User: The target is phosphopantetheine adenylyltransferase from Actinomycetes.

Target sequence: MRRVIYPGSFDPVTNGHLDIIRRATAIYDQLVVGVMVNINKKCRFTVDERVDMLRELTADLDNVHVESSRDLLVDYCRREQFTAIIRGLRTVSDFDGELRMAQMNYNLAGVETIFMVTDQKHNFSSSLAKEVMHAGGNVSHLIAPTVANRMKERFL

Starting binder: MKKKEIAIIVVAKELDEKQEEFIKEFNKKQNVVVVISSKDAYEDFKKKYPEIIIHFLDDVKDLL

Model: Every structure and outcome here is computed by a predictive model, and none comes from a binding measurement.

User: What does A12→V + F22→N do to the binder?

Model: It scores below the starting design. A12, on the binder's first strand, only grazes target R23, while F22, on its first helix, rests against target L89, T91 and V92. The variant cannot be placed reliably on the target, so its contacts are unknown. Putting a polar amide on that largely nonpolar patch is a plausible cost, but the two changes cannot be separated.

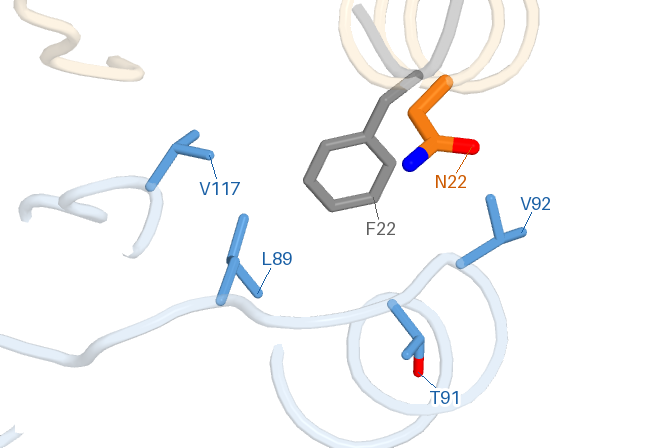
F22→N beside target L89, T91, V92 and V117, with the old side chain gray, the new one orange and target residues blue. Here and below, any dashes link polar atoms that lie close in one sampled model; the text counts only contacts that most of the models share.

User: How about L64→V, at the binder's C-terminus?

Model: This is predicted to be deleterious. L64 lies against target I27 and Y28, and with valine the position of the binder becomes uncertain. The shorter side chain may fail to reach that hydrophobic pair. The starting sequence remains the working design.

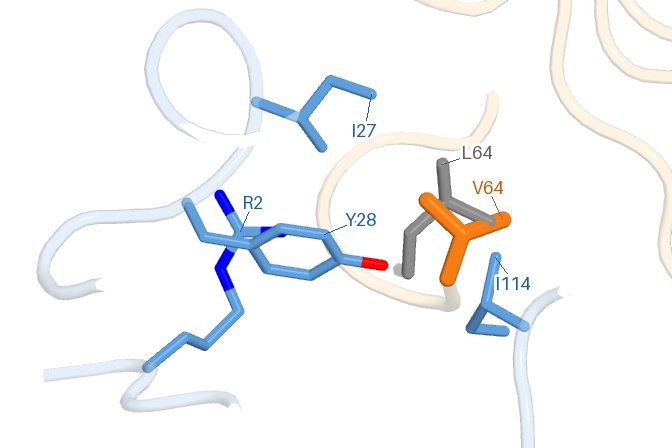
L64→V with target R2, I27, Y28 and I114.

User: And K18→Q + F22→L, both in the first helix?

Model: The pair is predicted to be neutral and is not kept. Glutamine settles against target Q120, which the lysine hardly reached. Leucine holds on to target T91 and V92 but gives up L89. A smaller hydrophobic residue seems tolerable at position 22, at least alongside Q18.

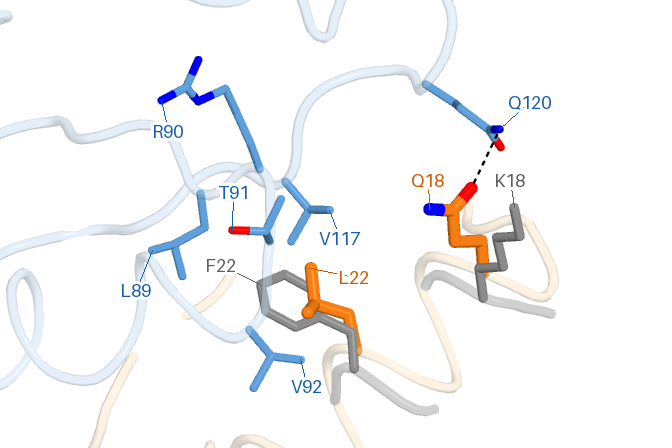
K18→Q + F22→L with target L89, T91, V92 and Q120.

User: What happens with I6→H, in the loop before the first strand?

Model: The variant is predicted to bind more tightly, and it becomes the working design. Isoleucine sat against target Q103 and Y106. Histidine keeps Y106, leaves Q103 and forms a hydrogen bond to target E112. A polar ring probably suits a spot where an aromatic residue and an acid lie close together.

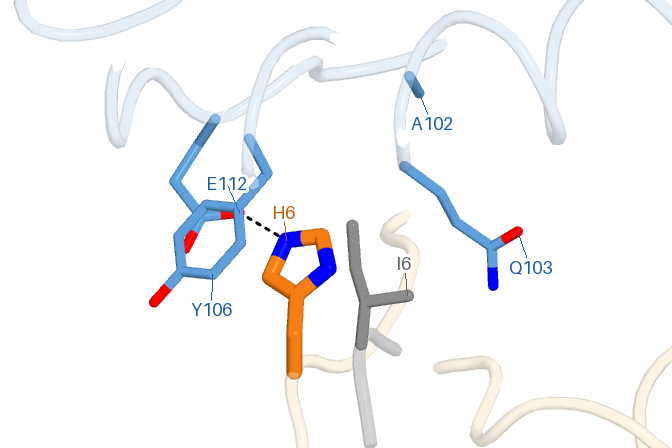
I6→H with target Q103, Y106 and E112.

User: What comes of adding V11→I + Q19→W?

Model: This scores far above the working design, and both changes are carried forward. On the strand, I11 retains the backbone hydrogen bonds to target F115 and V117 and the contact with M116, while also reaching I114. On the helix, Q19 only brushed target V117, whereas tryptophan spreads across L89, T91, V92 and V117. Binder I8 also picks up target F95, though Q30 loses a hydrogen bond to target Q103. Burying more nonpolar surface likely explains the gain, but this step cannot divide the credit.

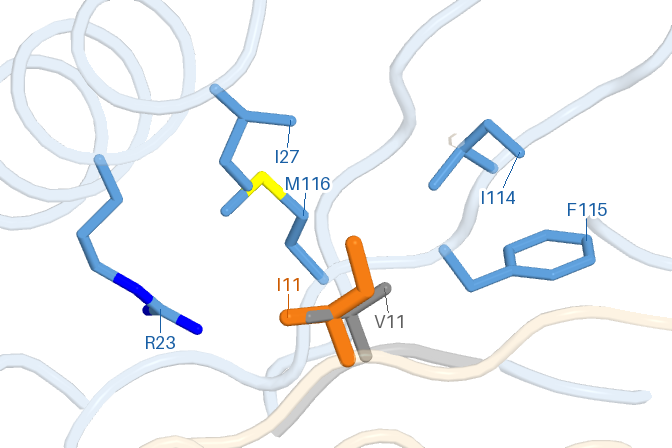
V11→I with target I114, F115 and M116.

User: What about I8→F + F22→Y?

Model: Weaker binding is predicted, so neither is kept. Strand residue I8 fits among target F95, L99 and F115. Phenylalanine keeps the latter two but trades F95 for A102 and Q103. Tyrosine stays on target V92 and F95, where F22 now sits, and adds a hydrogen bond to D96. Binder F26 loses target F95 as V10 gains it. The extra bulk may disturb this hydrophobic cluster more than the new bond can repay.

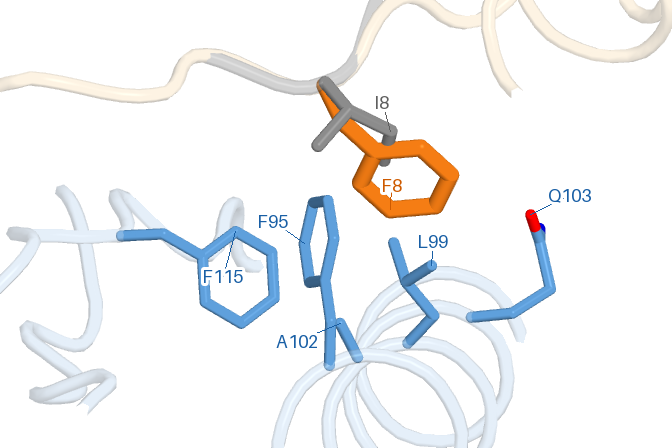
I8→F with target F95, L99, A102, Q103 and F115.

User: How does K13→Q + L15→A fare, in the loop after the strand?

Model: It scores far below the working design. Glutamine makes a hydrogen bond to target R23, which the lysine scarcely touched. Alanine, however, loses the hold that L15 had on target V117. Farther away, binder I8 slips off target F95 and F26 off target L99. The lost hydrophobic contacts probably outweigh the polar gains, though either change could contribute.

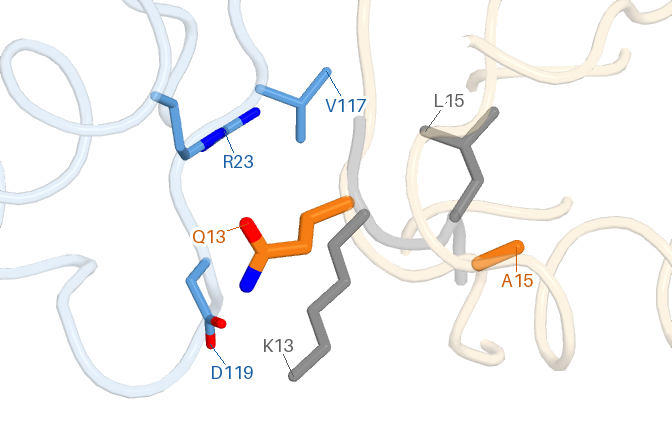
K13→Q + L15→A with target R23, V117 and D119.

User: What is the effect of L57→F + L63→A, in the third helix?

Model: It is predicted to be strongly deleterious. Phenylalanine meets target I27 just as leucine did, and position 63 only skims target R2 either way. The visible loss is that binder L64 leaves target Y28. That hardly explains so large a drop, and the binder's own packing may also be disturbed.

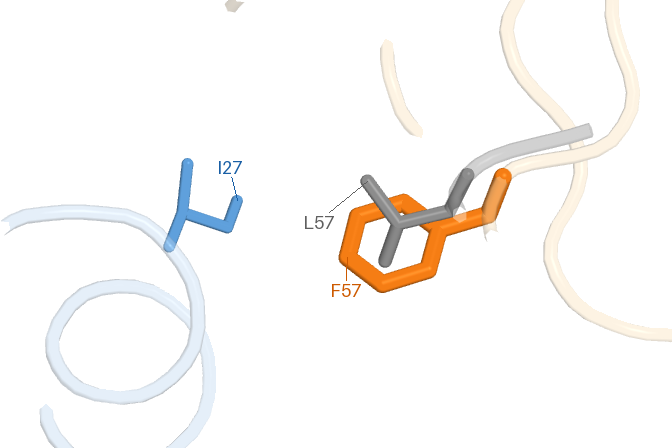
L57→F with target I27.

User: And D62→I, in the same helix?

Model: The variant scores about level with the working design and is not adopted. Aspartate and isoleucine both make only glancing contact with target R2, although binder K61 gains a contact with target I27. The acid seems to contribute little, despite the arginine nearby.

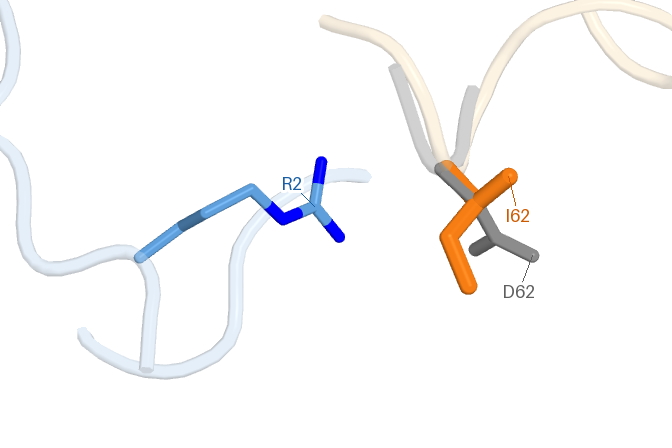
D62→I with target R2.

User: What does H6→K + W19→Q do?

Model: This variant is predicted to bind more weakly. In the working design, H6 now touches only target Y106. Lysine keeps that contact and adds a salt bridge to target E112. Glutamine retains target T91 and V117 and bonds to the T118 backbone, but lets go of L89 and V92, while binder I8 loses target F95. The new polar links apparently cannot replace the tryptophan's broad coverage, though the lysine's own effect is unknown.

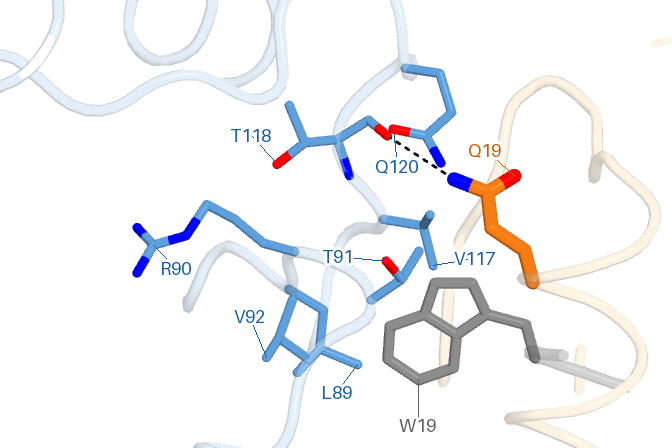
W19→Q with target L89, T91, V92, V117 and T118.

User: What about W19→E + L57→K?

Model: The pair scores far below the working design. Glutamate abandons target L89, T91 and V92 and only grazes V117, while lysine nearly loses target I27. Binder I8 and L64 also part from target F95 and Y28, respectively. Each change puts a charge on a mostly nonpolar surface, where shedding water is costly, so both may be responsible.

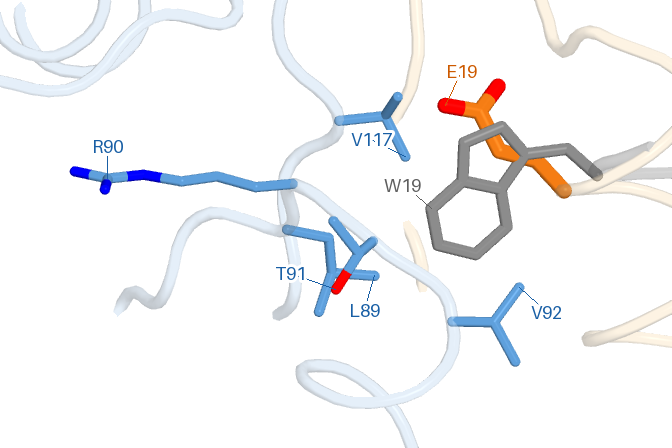
W19→E with target L89, T91, V92 and V117.

User: How does the binder respond to I9→N + L15→K?

Model: Much weaker binding is predicted. Asparagine preserves the strand's backbone hydrogen bond to target F115 but loses the isoleucine's contact with I114. Lysine finds no lasting partner, whereas L15 leaned on target V117. Binder E14 also ends up near target D119, pairing like charges. This suggests that backbone pairing needs support from the hydrophobic side chains around it.

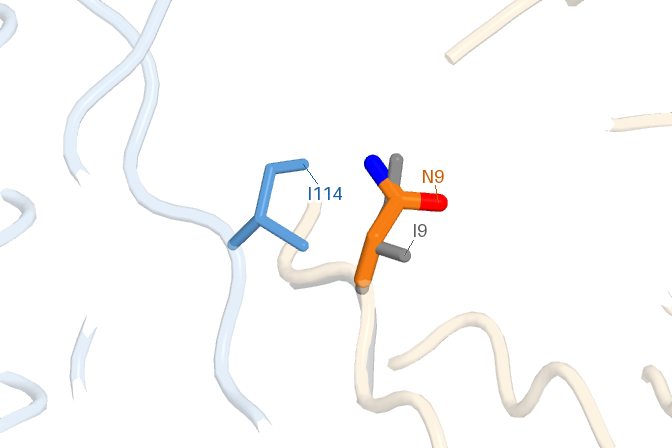
I9→N with target I114.

User: What happens with D62→W?

Model: It is predicted to be neutral, and aspartate stays. Even tryptophan makes only marginal contact with target R2. Together with the isoleucine result, this suggests that position 62 lies too far toward the edge for added bulk to help.

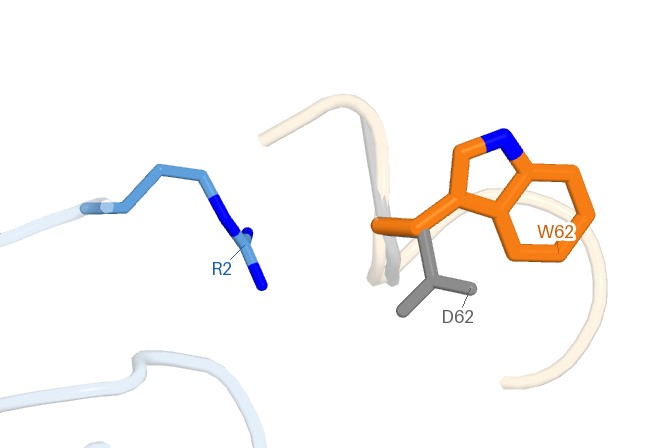
D62→W with target R2.

User: And L15→R + W19→K?

Model: These changes are predicted to be highly deleterious. Arginine loses the leucine's contact with target V117 and finds no stable replacement. Lysine reaches V117 but leaves the rest of the tryptophan's patch, L89, T91 and V92. Flexible, charged side chains seem a poor match here, though their separate costs are unknown.

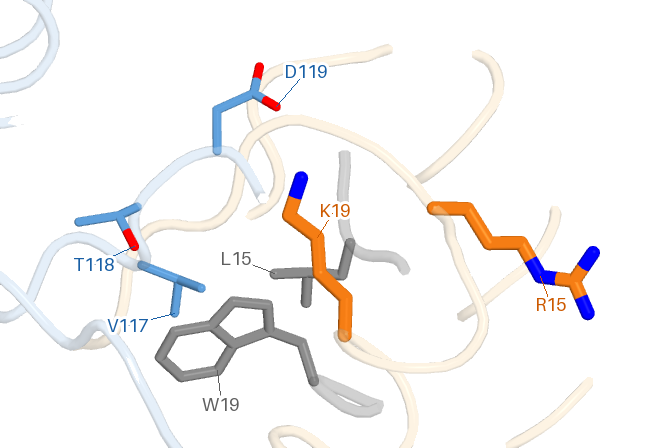
L15→R + W19→K with target V117, T118 and D119, the old binder overlaid on the new pose.

User: What does A7→F do, just before the strand?

Model: The score is essentially unchanged, and the change is not kept. Neither alanine nor phenylalanine makes a persistent contact with the target. Although it falls between the contacting binder residues H6 and I8, this side chain appears to have nothing to bury against.

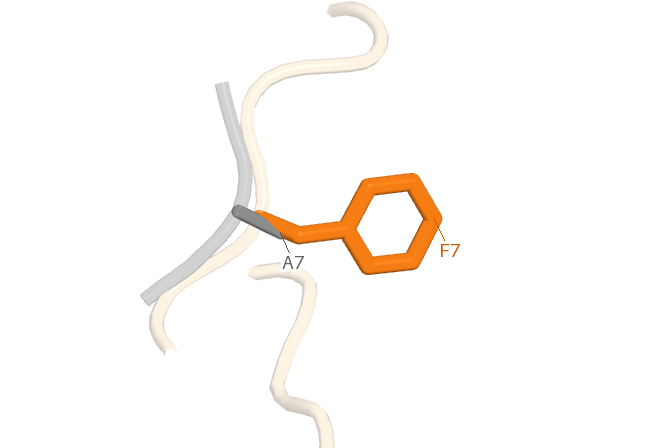
A7→F, with no target residue near enough to be drawn.

User: How about I8→M + F26→G?

Model: This falls far below the working design in score. Methionine keeps target L99 and F115 but exchanges F95 for A102. In the first helix, glycine removes the ring that covered target F95 and L99, leaving only faint contact. Both changes thus pull away from F95, and glycine may also destabilize the helix.

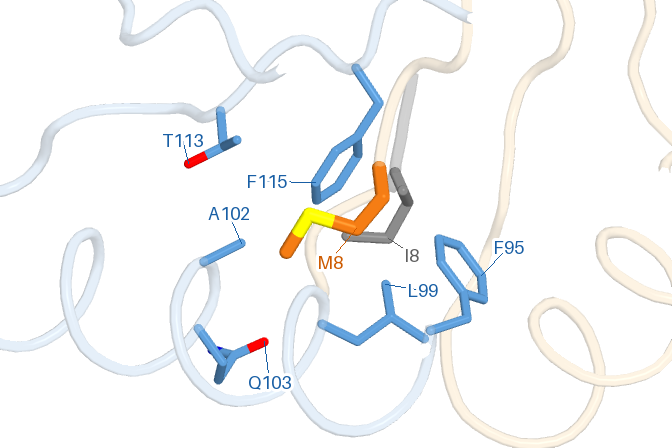
I8→M with target F95, L99, A102 and F115.

User: And W19→L on its own?

Model: The variant is predicted to bind much more weakly, so tryptophan stays. Leucine only brushes target V117 and misses L89, T91 and V92. Binder I8 loses target F95, and L15 loses target V117. A new salt bridge from binder K29 to target D96 and a hydrogen bond from Q30 to target Q103 do not compensate. This single change isolates the value of W19: hydrophobicity alone seems insufficient, and the large ring probably both covers the patch and steadies other contacts.

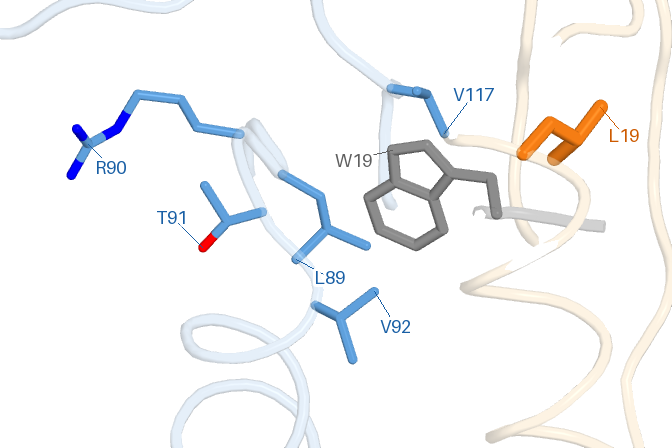
W19→L with target L89, T91, V92 and V117.

User: Which design is best overall?

Model: The one carrying I6→H + V11→I + Q19→W. It scores far above the starting design, and its interface is predicted with confidence.

Final binder: MKKKEHAIIVIAKELDEKWEEFIKEFNKKQNVVVVISSKDAYEDFKKKYPEIIIHFLDDVKDLL

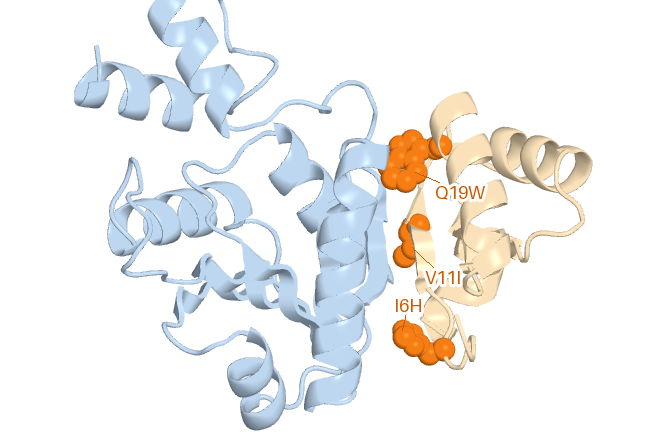
The final complex, with the target pale blue, the binder pale orange and side chains that differ from the start as orange spheres.

User: What does this target want from a binder?

Model: The predictions favor a strand that pairs with the target's own, surrounded by well-fitted hydrophobic side chains. Binder I9 and I11 bond to the backbone of target F115 and V117 while covering I114 and M116. The clearest side-chain preference is tryptophan at binder position 19, spanning target L89, T91, V92 and V117, with L15 also resting on V117.

Binder I8, F22 and F26 gather around target F95 and its neighbors, and the binder's L57 and L64 cover target I27 and Y28. At position 64 leucine is favored over valine, and at position 6 histidine is favored over isoleucine beside target Y106. Support for the residues at 8, 9, 11, 15, 22, 26 and 57 is less direct, because they were only changed in pairs.

The predictions argue against shrinking these hydrophobic anchors or replacing them with charged or polar residues, even when a hydrogen bond or salt bridge appears in return. Extra bulk is no general remedy either: variants with phenylalanine at binder position 8 or 57 score lower, and large residues at 7 or 62 add nothing. Size appears to pay where the target offers a broad nonpolar surface to cover.